Q: The target is the splicing factor PWI from Botryosphaeriaceae: MKLLKSTKFPPEFEEKVDTTKVQMDIMKKWIATKIQQILENDDDMVVDFVYNLLDGERYPDPKKLQIALGGFLHEDAPRFVKEFWSLCLSAQSNKDTLGVPRELLEMKKDEMKQDKVRRIHPV

The starting design is a 67-residue minibinder: SEEDEIIYEISERNGELYRKYRKNKKFLSIIKSFKKVFVKILKGGEDSLEEKLEQIKALESFFESAQ

This is the structural model for those sequences.
Amino acid sequence: MKLLKSTKFPPEFEEKVDTTKVQMDIMKKWIATKIQQILENDDDMVVDFVYNLLDGERYPDPKKLQIALGGFLHEDAPRFVKEFWSLCLSAQSNKDTLGVPRELLEMKKDEMKQDKVRRIHPV
Amino acid sequence: SEEDEIIYEISERNGELYRKYRKNKKFLSIIKSFKKVFVKILKGGEDSLEEKLEQIKALESFFESAQ
Repeated sequence: MKLLKSTKFPPEFEEKVDTTKVQMDIMKKWIATKIQQILENDDDMVVDFVYNLLDGERYPDPKKLQIALGGFLHEDAPRFVKEFWSLCLSAQSNKDTLGVPRELLEMKKDEMKQDKVRRIHPV
Repeated sequence: SEEDEIIYEISERNGELYRKYRKNKKFLSIIKSFKKVFVKILKGGEDSLEEKLEQIKALESFFESAQ
């Protein structure tokens, strides 16, 4: 199959991500949520695959990540990796978020506030 | 590149095995072993590409005979 040779990668994949500048535990939560939404199941086999690819990699390769996920995610692999990479680039360049993408920081803050304040019993 | 083409083909095979057998306990450990070899190839390591490909070929042959 020659689909790989005709594949166009987003220009942002040429930008390096230094994972020491990104809160990867935050990114891992996003990864798990997104992949389980794509697959429509709670199975963590593909999530764990992605975690293992990122583990120990200071400068991950988004092109290889997209290629490796193609068999699992098909047409969703380019969208997933593009969004993942964009969040990482945002996190590492945004000095006021200390390595967290702003969008995920606001979502995490809301979750923490809801957990502390929300003691409402089910009706 | 030739490595990228190999990664693409392995990913397609891995995805098919996962979707077909992910709920079958007797194949679960084999699928996990296949994914471990795939991760090893993607991250490089000390094994040569030929050695990694031999490991994948052996696992694929095992899957073919087990079906």

Where do they meet?

A: Binder helices 1 and 2 cover a largely helical site. The target offers a hydrophobic patch of M45, F49, L53, I67, A68 and F72, exposed backbone around G71, and charged neighbours including D43, D48 and K64. All structures and binding outcomes here are computed predictions, not measurements.

Q: Does G15Y make this a weaker binder?

A: Yes, it is predicted to be weaker. G15 on helix 1 just grazes target G71 and F72, and the variant has no reliable bound structure. There may be too little room for a tyrosine ring.

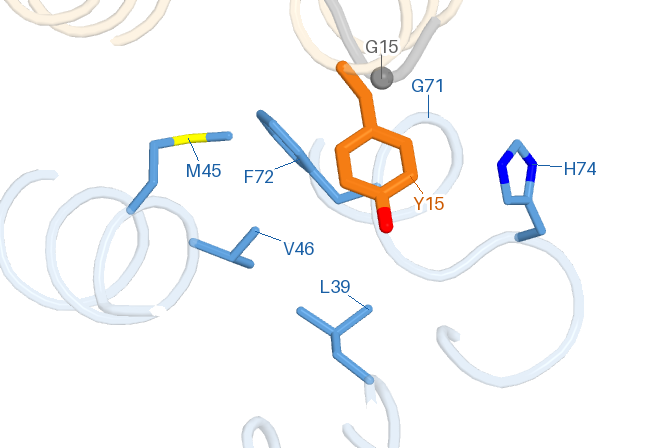
G15Y near target G71 and F72, with the old residue gray, the new one orange and target residues blue. Throughout, dashed lines are the polar contacts of just the one model drawn; the text follows the consensus of the predictions, so the two can differ.

Q: Can I order E3I+Y8N+G15A without worrying about losing binding?

A: No, predicted binding drops sharply. On helix 1, E3 forms a salt bridge with target K64 and Y8 rests against target L4. Isoleucine has no charge and asparagine less packing surface, but the variant's placement is uncertain and no single mutation can be blamed.

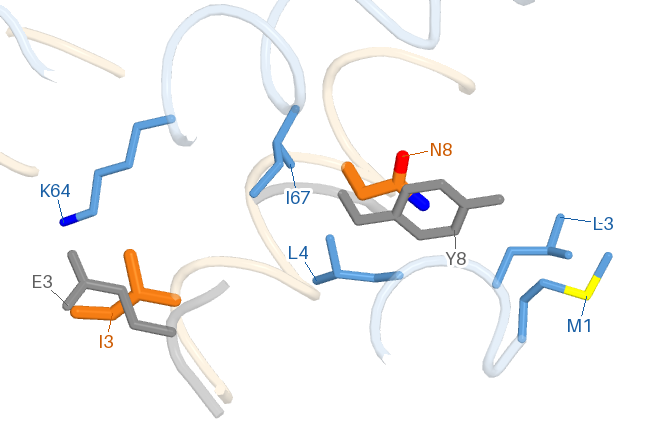
Y8N and E3I with target L4, K64 and I67.

Q: What is the expected affinity change for V39A?

A: A large decrease. V39 on helix 2 sits against target F49, N52 and L53. Alanine might underfill that space in this particular design, though there is no dependable complex to confirm it.

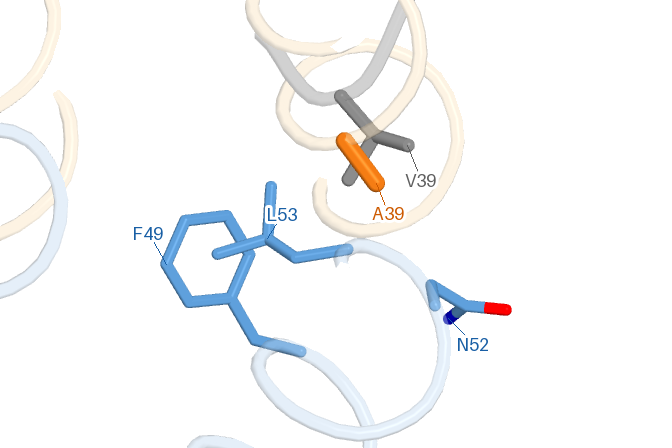
V39A with target F49, N52 and L53.

Q: With E5M+R22T+K32L, is binding tightened or loosened?

A: Much loosened, by the look of the prediction. Binder E5 lies against target L4 and K5, loop residue R22 pairs with target D43, and K32 brushes target M45. Giving up the charge pair may contribute, but the variant cannot be placed reliably.

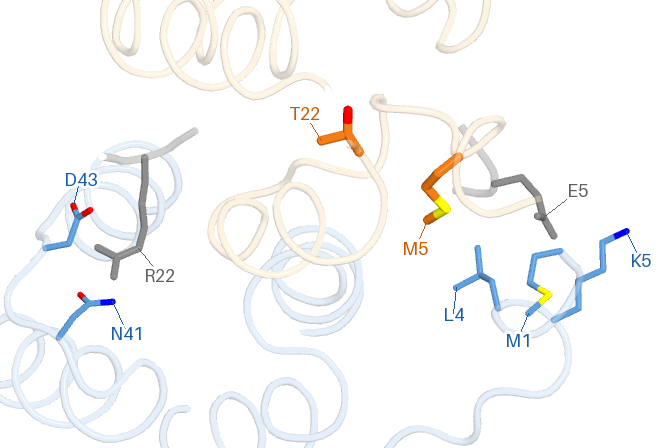
E5M and R22T with target L4, K5 and D43.

Q: True or false: S11T would outperform the working design, still our starting sequence.

A: False, it is predicted to underperform badly. S11 on helix 1 hydrogen bonds to the target backbone at I67, A68 and G71. Threonine keeps the hydroxyl yet yields no convincing complex, suggesting that its extra methyl group crowds a close fit.

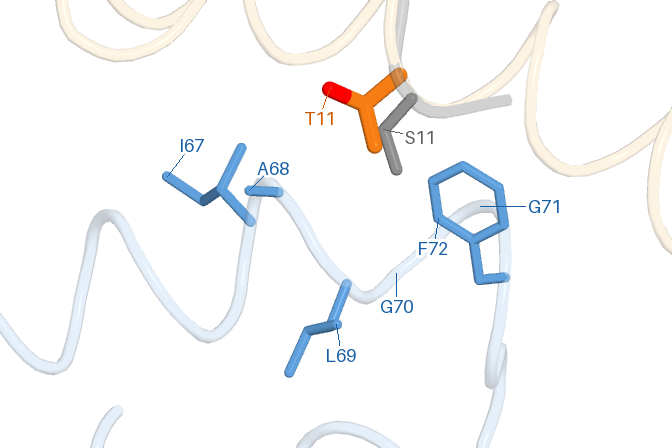
S11T with target I67, A68 and G71.

Q: Would R19H+R22E+K35D weaken binding?

A: Yes, greatly, in the prediction. Binder R19 hydrogen bonds to target G71 and H74, while K35 on helix 2 lies across target M45 and F49. The new contacts are uncertain, but E22 could repel target D43, and D35 would bring a carboxylate to a hydrophobic surface.

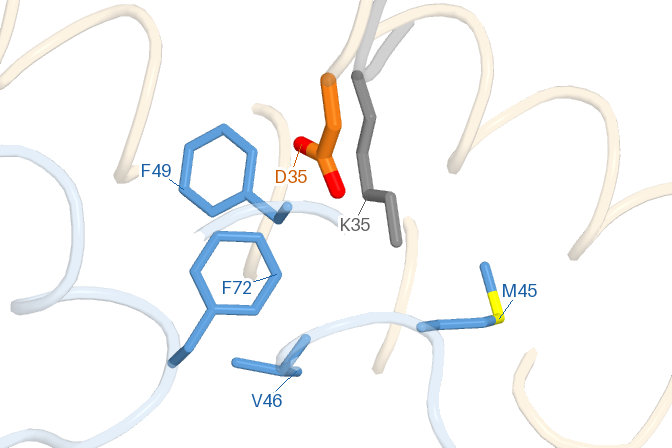
K35D with target M45, F49 and F72.

Q: Is E5R+S11L+R22I safe to order without losing binding?

A: No, binding is expected to fall steeply. Leucine lacks the hydroxyl that binder S11 offers the target backbone, and isoleucine cannot pair with target D43. Either could matter, as could arginine near target K5, but no trustworthy arrangement emerges.

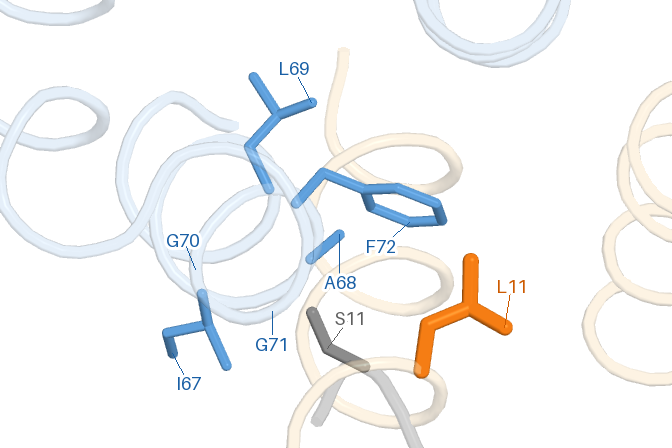
S11L with target I67, A68 and G71.

Q: What affinity change is expected for V37R+V39A+L42V?

A: None to speak of, so the working design stays. On helix 2, position 37 has no steady target contact either way, A39 keeps valine's partners, and V42 retains target L53 and A68 but leaves F49. Binder R22 loses its salt bridge, and F38 loses target A68. These contacts don't explain why V39A is tolerated in this company.

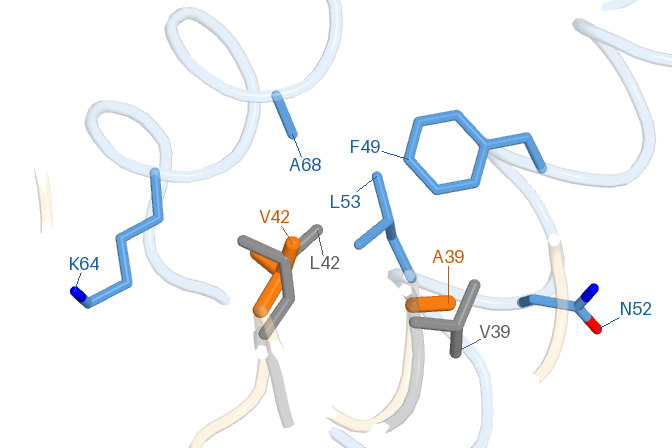
V39A and L42V with target F49, L53 and A68.

Q: Does R22M tighten or loosen binding?

A: It loosens it, going by the model. The loop's salt bridge to target D43 gives way to a glancing contact with target N41. Binder K32 gains packing against target M45, apparently too little to offset the lost charge pair.

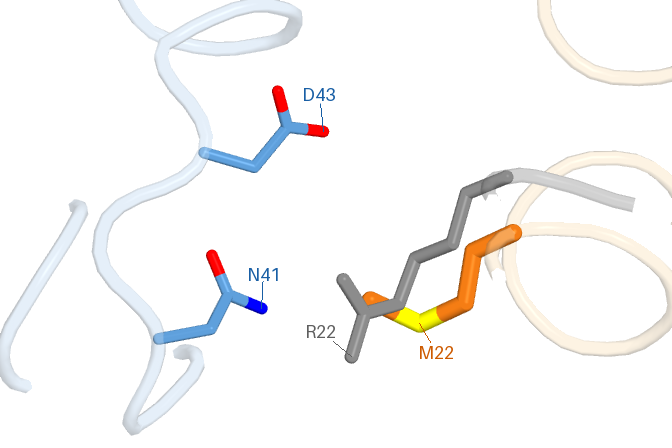
R22M with target N41 and D43.

Q: True or false: I7W+Y8W+G15V would beat the working design.

A: False, its predicted binding is far weaker. Binder I7 fits against target K64 and I67, Y8 against L4, and G15 beside G71. Three larger side chains may hold helix 1 off the target, although the variant has no dependable placement.

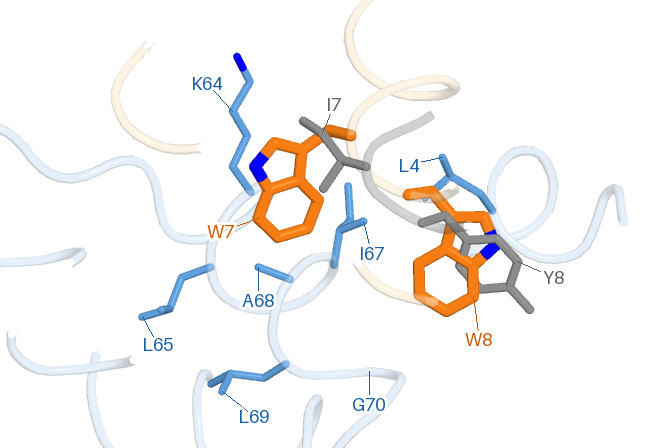
I7W and Y8W with target L4, K64 and I67.

Q: I wonder whether L42V alone makes a weaker binder.

A: Not weaker; it is predicted to be stronger, and becomes the working design. The shorter side chain keeps target L53 and A68 while giving up F49. Valine may let helix 2 settle more comfortably, but the contacts alone don't explain the gain.

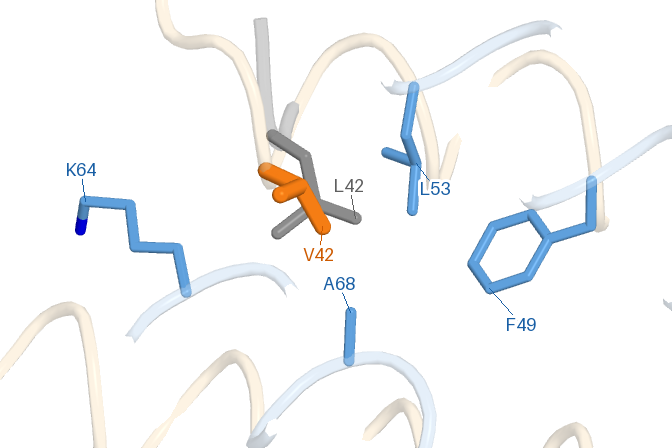
L42V with target F49, L53 and A68.

Q: Can I add K35M+V39L+Q55D without sacrificing binding?

A: Yes, predicted binding improves greatly, and all three carry forward. Binder K35 packs only against target F49 in the working design, whereas M35 reaches M45, F49 and F72. A flexible, uncharged side chain plausibly suits that hydrophobic patch, though its contribution isn't isolated. Binder L39 keeps valine's partners, and position 55 on helix 3 makes no steady contact. Elsewhere, binder Y18 gains packing with the target's own L39, K32 meets target M45, and K43 forms a salt bridge with target E57.

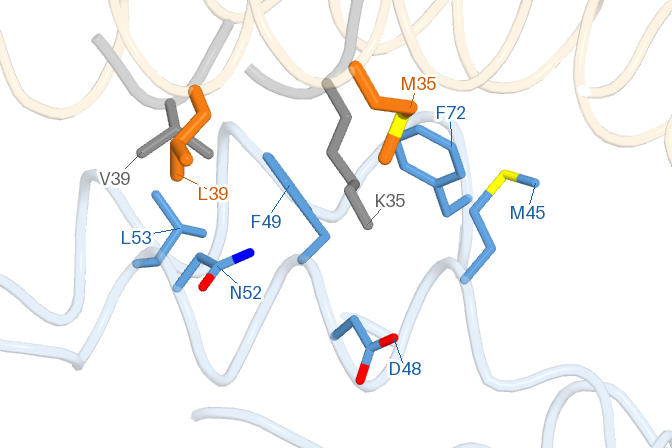
K35M and V39L with target M45, F49, L53 and F72.

Q: How is E12D expected to change affinity?

A: By a large decrease. E12 on helix 1 only skims target G70 and G71, and the shorter aspartate leaves the binding arrangement uncertain. Such light contacts don't account for the loss.

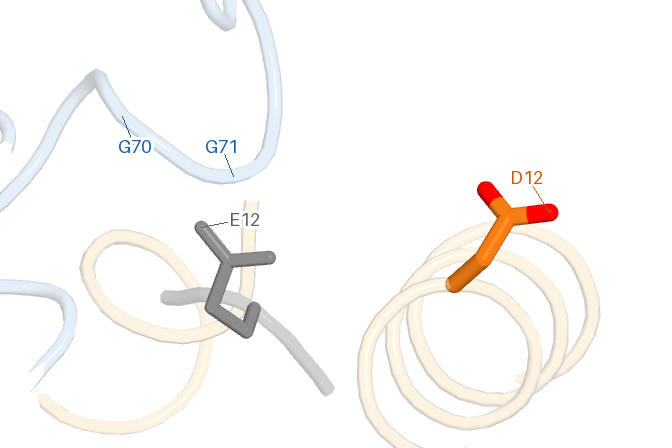
E12D with target G70 and G71.

Q: With E3W+N14Y+I31F, is binding tighter or looser?

A: Far looser, as modelled. Binder W3 makes no steady contact where E3 pairs with target K64, and the bridge from binder R22 to target D43 also goes. Y14 keeps asparagine's contact with target F72, while F31 on helix 2 adds F72 to its packing on target M45. The added aromatic bulk may fit poorly or fail to repay the lost salt bridges.

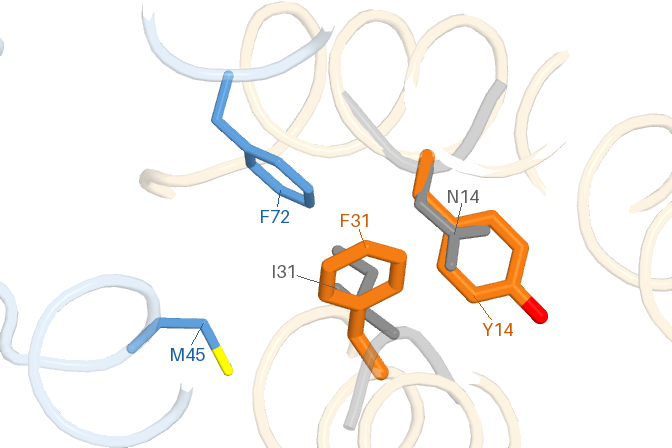
I31F and N14Y with target M45 and F72.

Q: True or false: Y8Q+N14L+L39A would outperform the working design.

A: True, it is predicted to bind better, and it becomes the new working design. Binder Y8, by now against target K2 and L3, becomes a glutamine that grazes target L4 and I67. L14 keeps target F72, a ring that may prefer leucine to polar asparagine, and A39 still meets target F49, N52 and L53.

Binder D4 and K32 gain salt bridges with target K64 and D48, respectively, while binder Y18, R19 and R22 lose contacts with target L39, H74 and N41. No one mutation can take the credit.

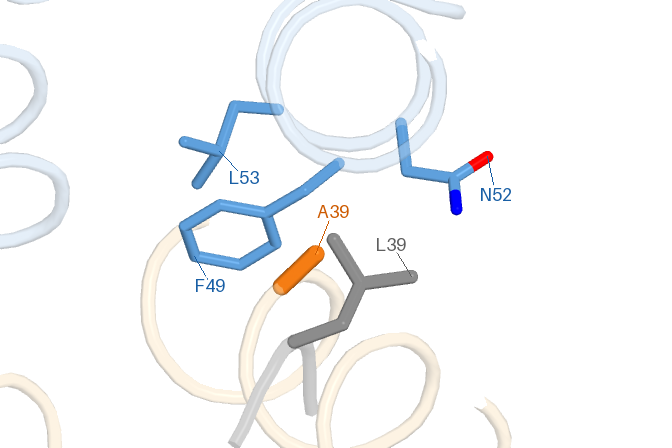
Binder L39A with target F49, N52 and L53.

Q: Is the E12D+E16D+K36G variant a weaker binder?

A: Not weaker, just equivalent in the prediction, so it isn't kept. Binder D12 skims target G70 as well as G71, position 16 still has no steady contact, and position 36 brushes target N52 either way. Binder R19 regains hydrogen bonds to target G71 and H74, without evident net benefit.

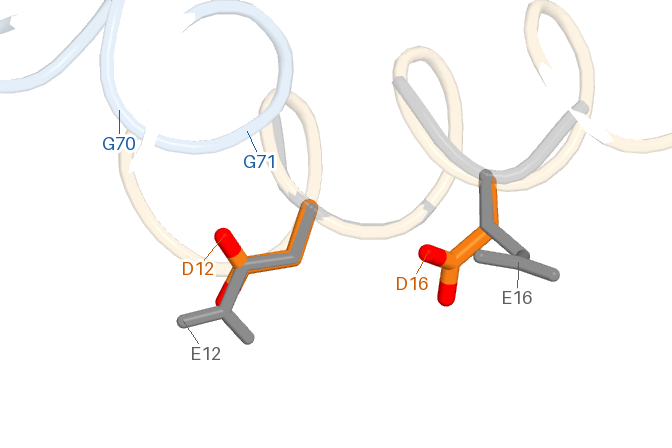
E12D and E16D with target G70 and G71.

Q: Could I order E12D+K36G+V37K and keep binding?

A: Yes, predicted binding holds steady, and the working design is unchanged. Binder positions 12 and 36 remain marginal contacts, 37 has no steady partner, and I31 loses target M45. Again E12D is tolerated with other mutations in this later design, for reasons the contacts don't reveal.

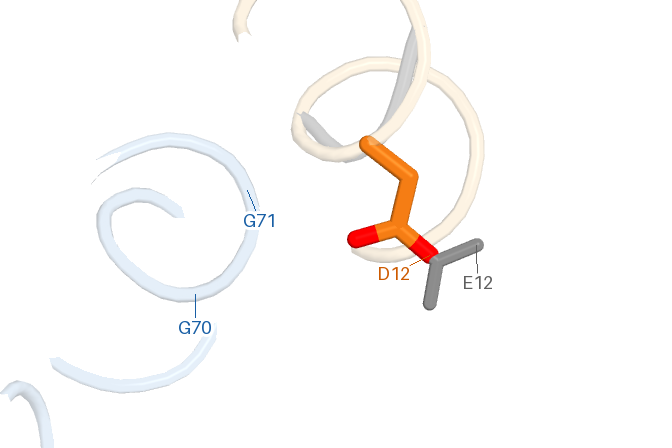
E12D beside target G70 and G71.

Q: What is the expected affinity change for Q8N+L28K+A39D?

A: A large decrease. Binder N8 rests on target L4, and K28 keeps target M45 while joining binder R22 in new salt bridges to target D43. However, binder Y18 loses its hydrogen bond to that aspartate, and D39 puts a charge against target F49 and L53. Burying a carboxylate is a plausible cost, though it isn't isolated here.

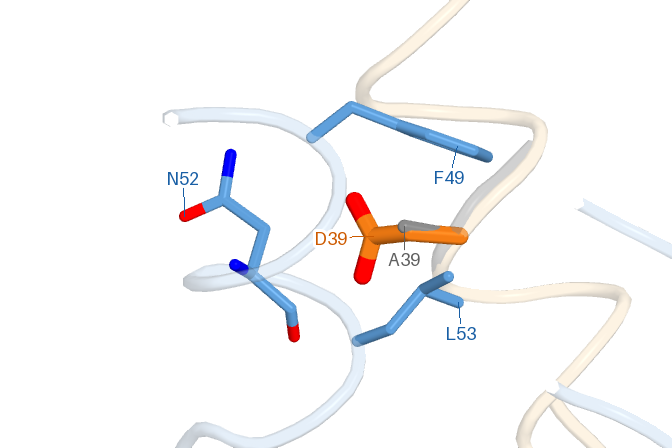
A39D with target F49, N52 and L53.

Q: Which design comes out best overall?

A: The one carrying Y8Q+N14L+K35M+V39A+L42V relative to the start. It has far better predicted binding and a confidently modelled interface. Its sequence is: SEEDEIIQEISERLGELYRKYRKNKKFLSIIKSFMKVFAKIVKGGEDSLEEKLEDIKALESFFESAQ

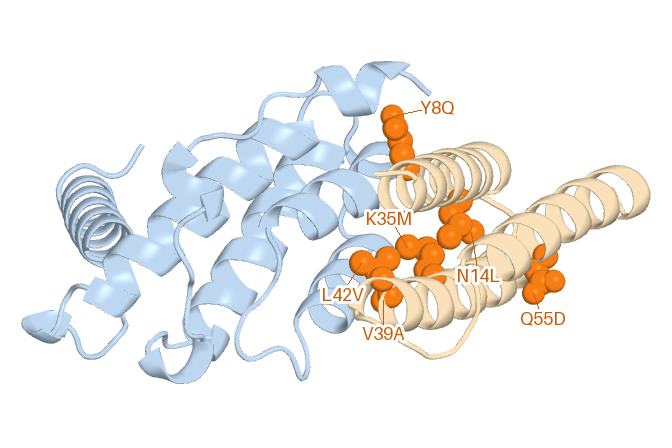
The final complex, with the target pale blue, the binder pale orange and side chains that differ from the start as orange spheres.

Q: So what does this target want from a binder?

A: The predictions favor a hydrophobic face over target M45, F49 and F72, supplied by binder L14, Y18, L28, I31, M35 and F38. Beside target L53, they prefer valine to leucine at binder position 42. Position 39 appears to suit nonpolar residues, with the acceptable size depending on the surrounding sequence.

Where helix 1 approaches the target backbone, they favor small residues: serine at 11 for its hydrogen bonds, and glycine at 15. Polar contacts complete the interface, with binder D4 pairing with target K64, K32 with target D48, Y18 hydrogen bonding to target D43, and K43 to the target backbone at N52 and D55.

They argue against extra bulk at binder positions 11 and 15, and for caution with R22M or E12D, each costly alone. Less certainly, since the mutations come in groups, they disfavor acidic residues at 35 and 39 and several added aromatic rings at once.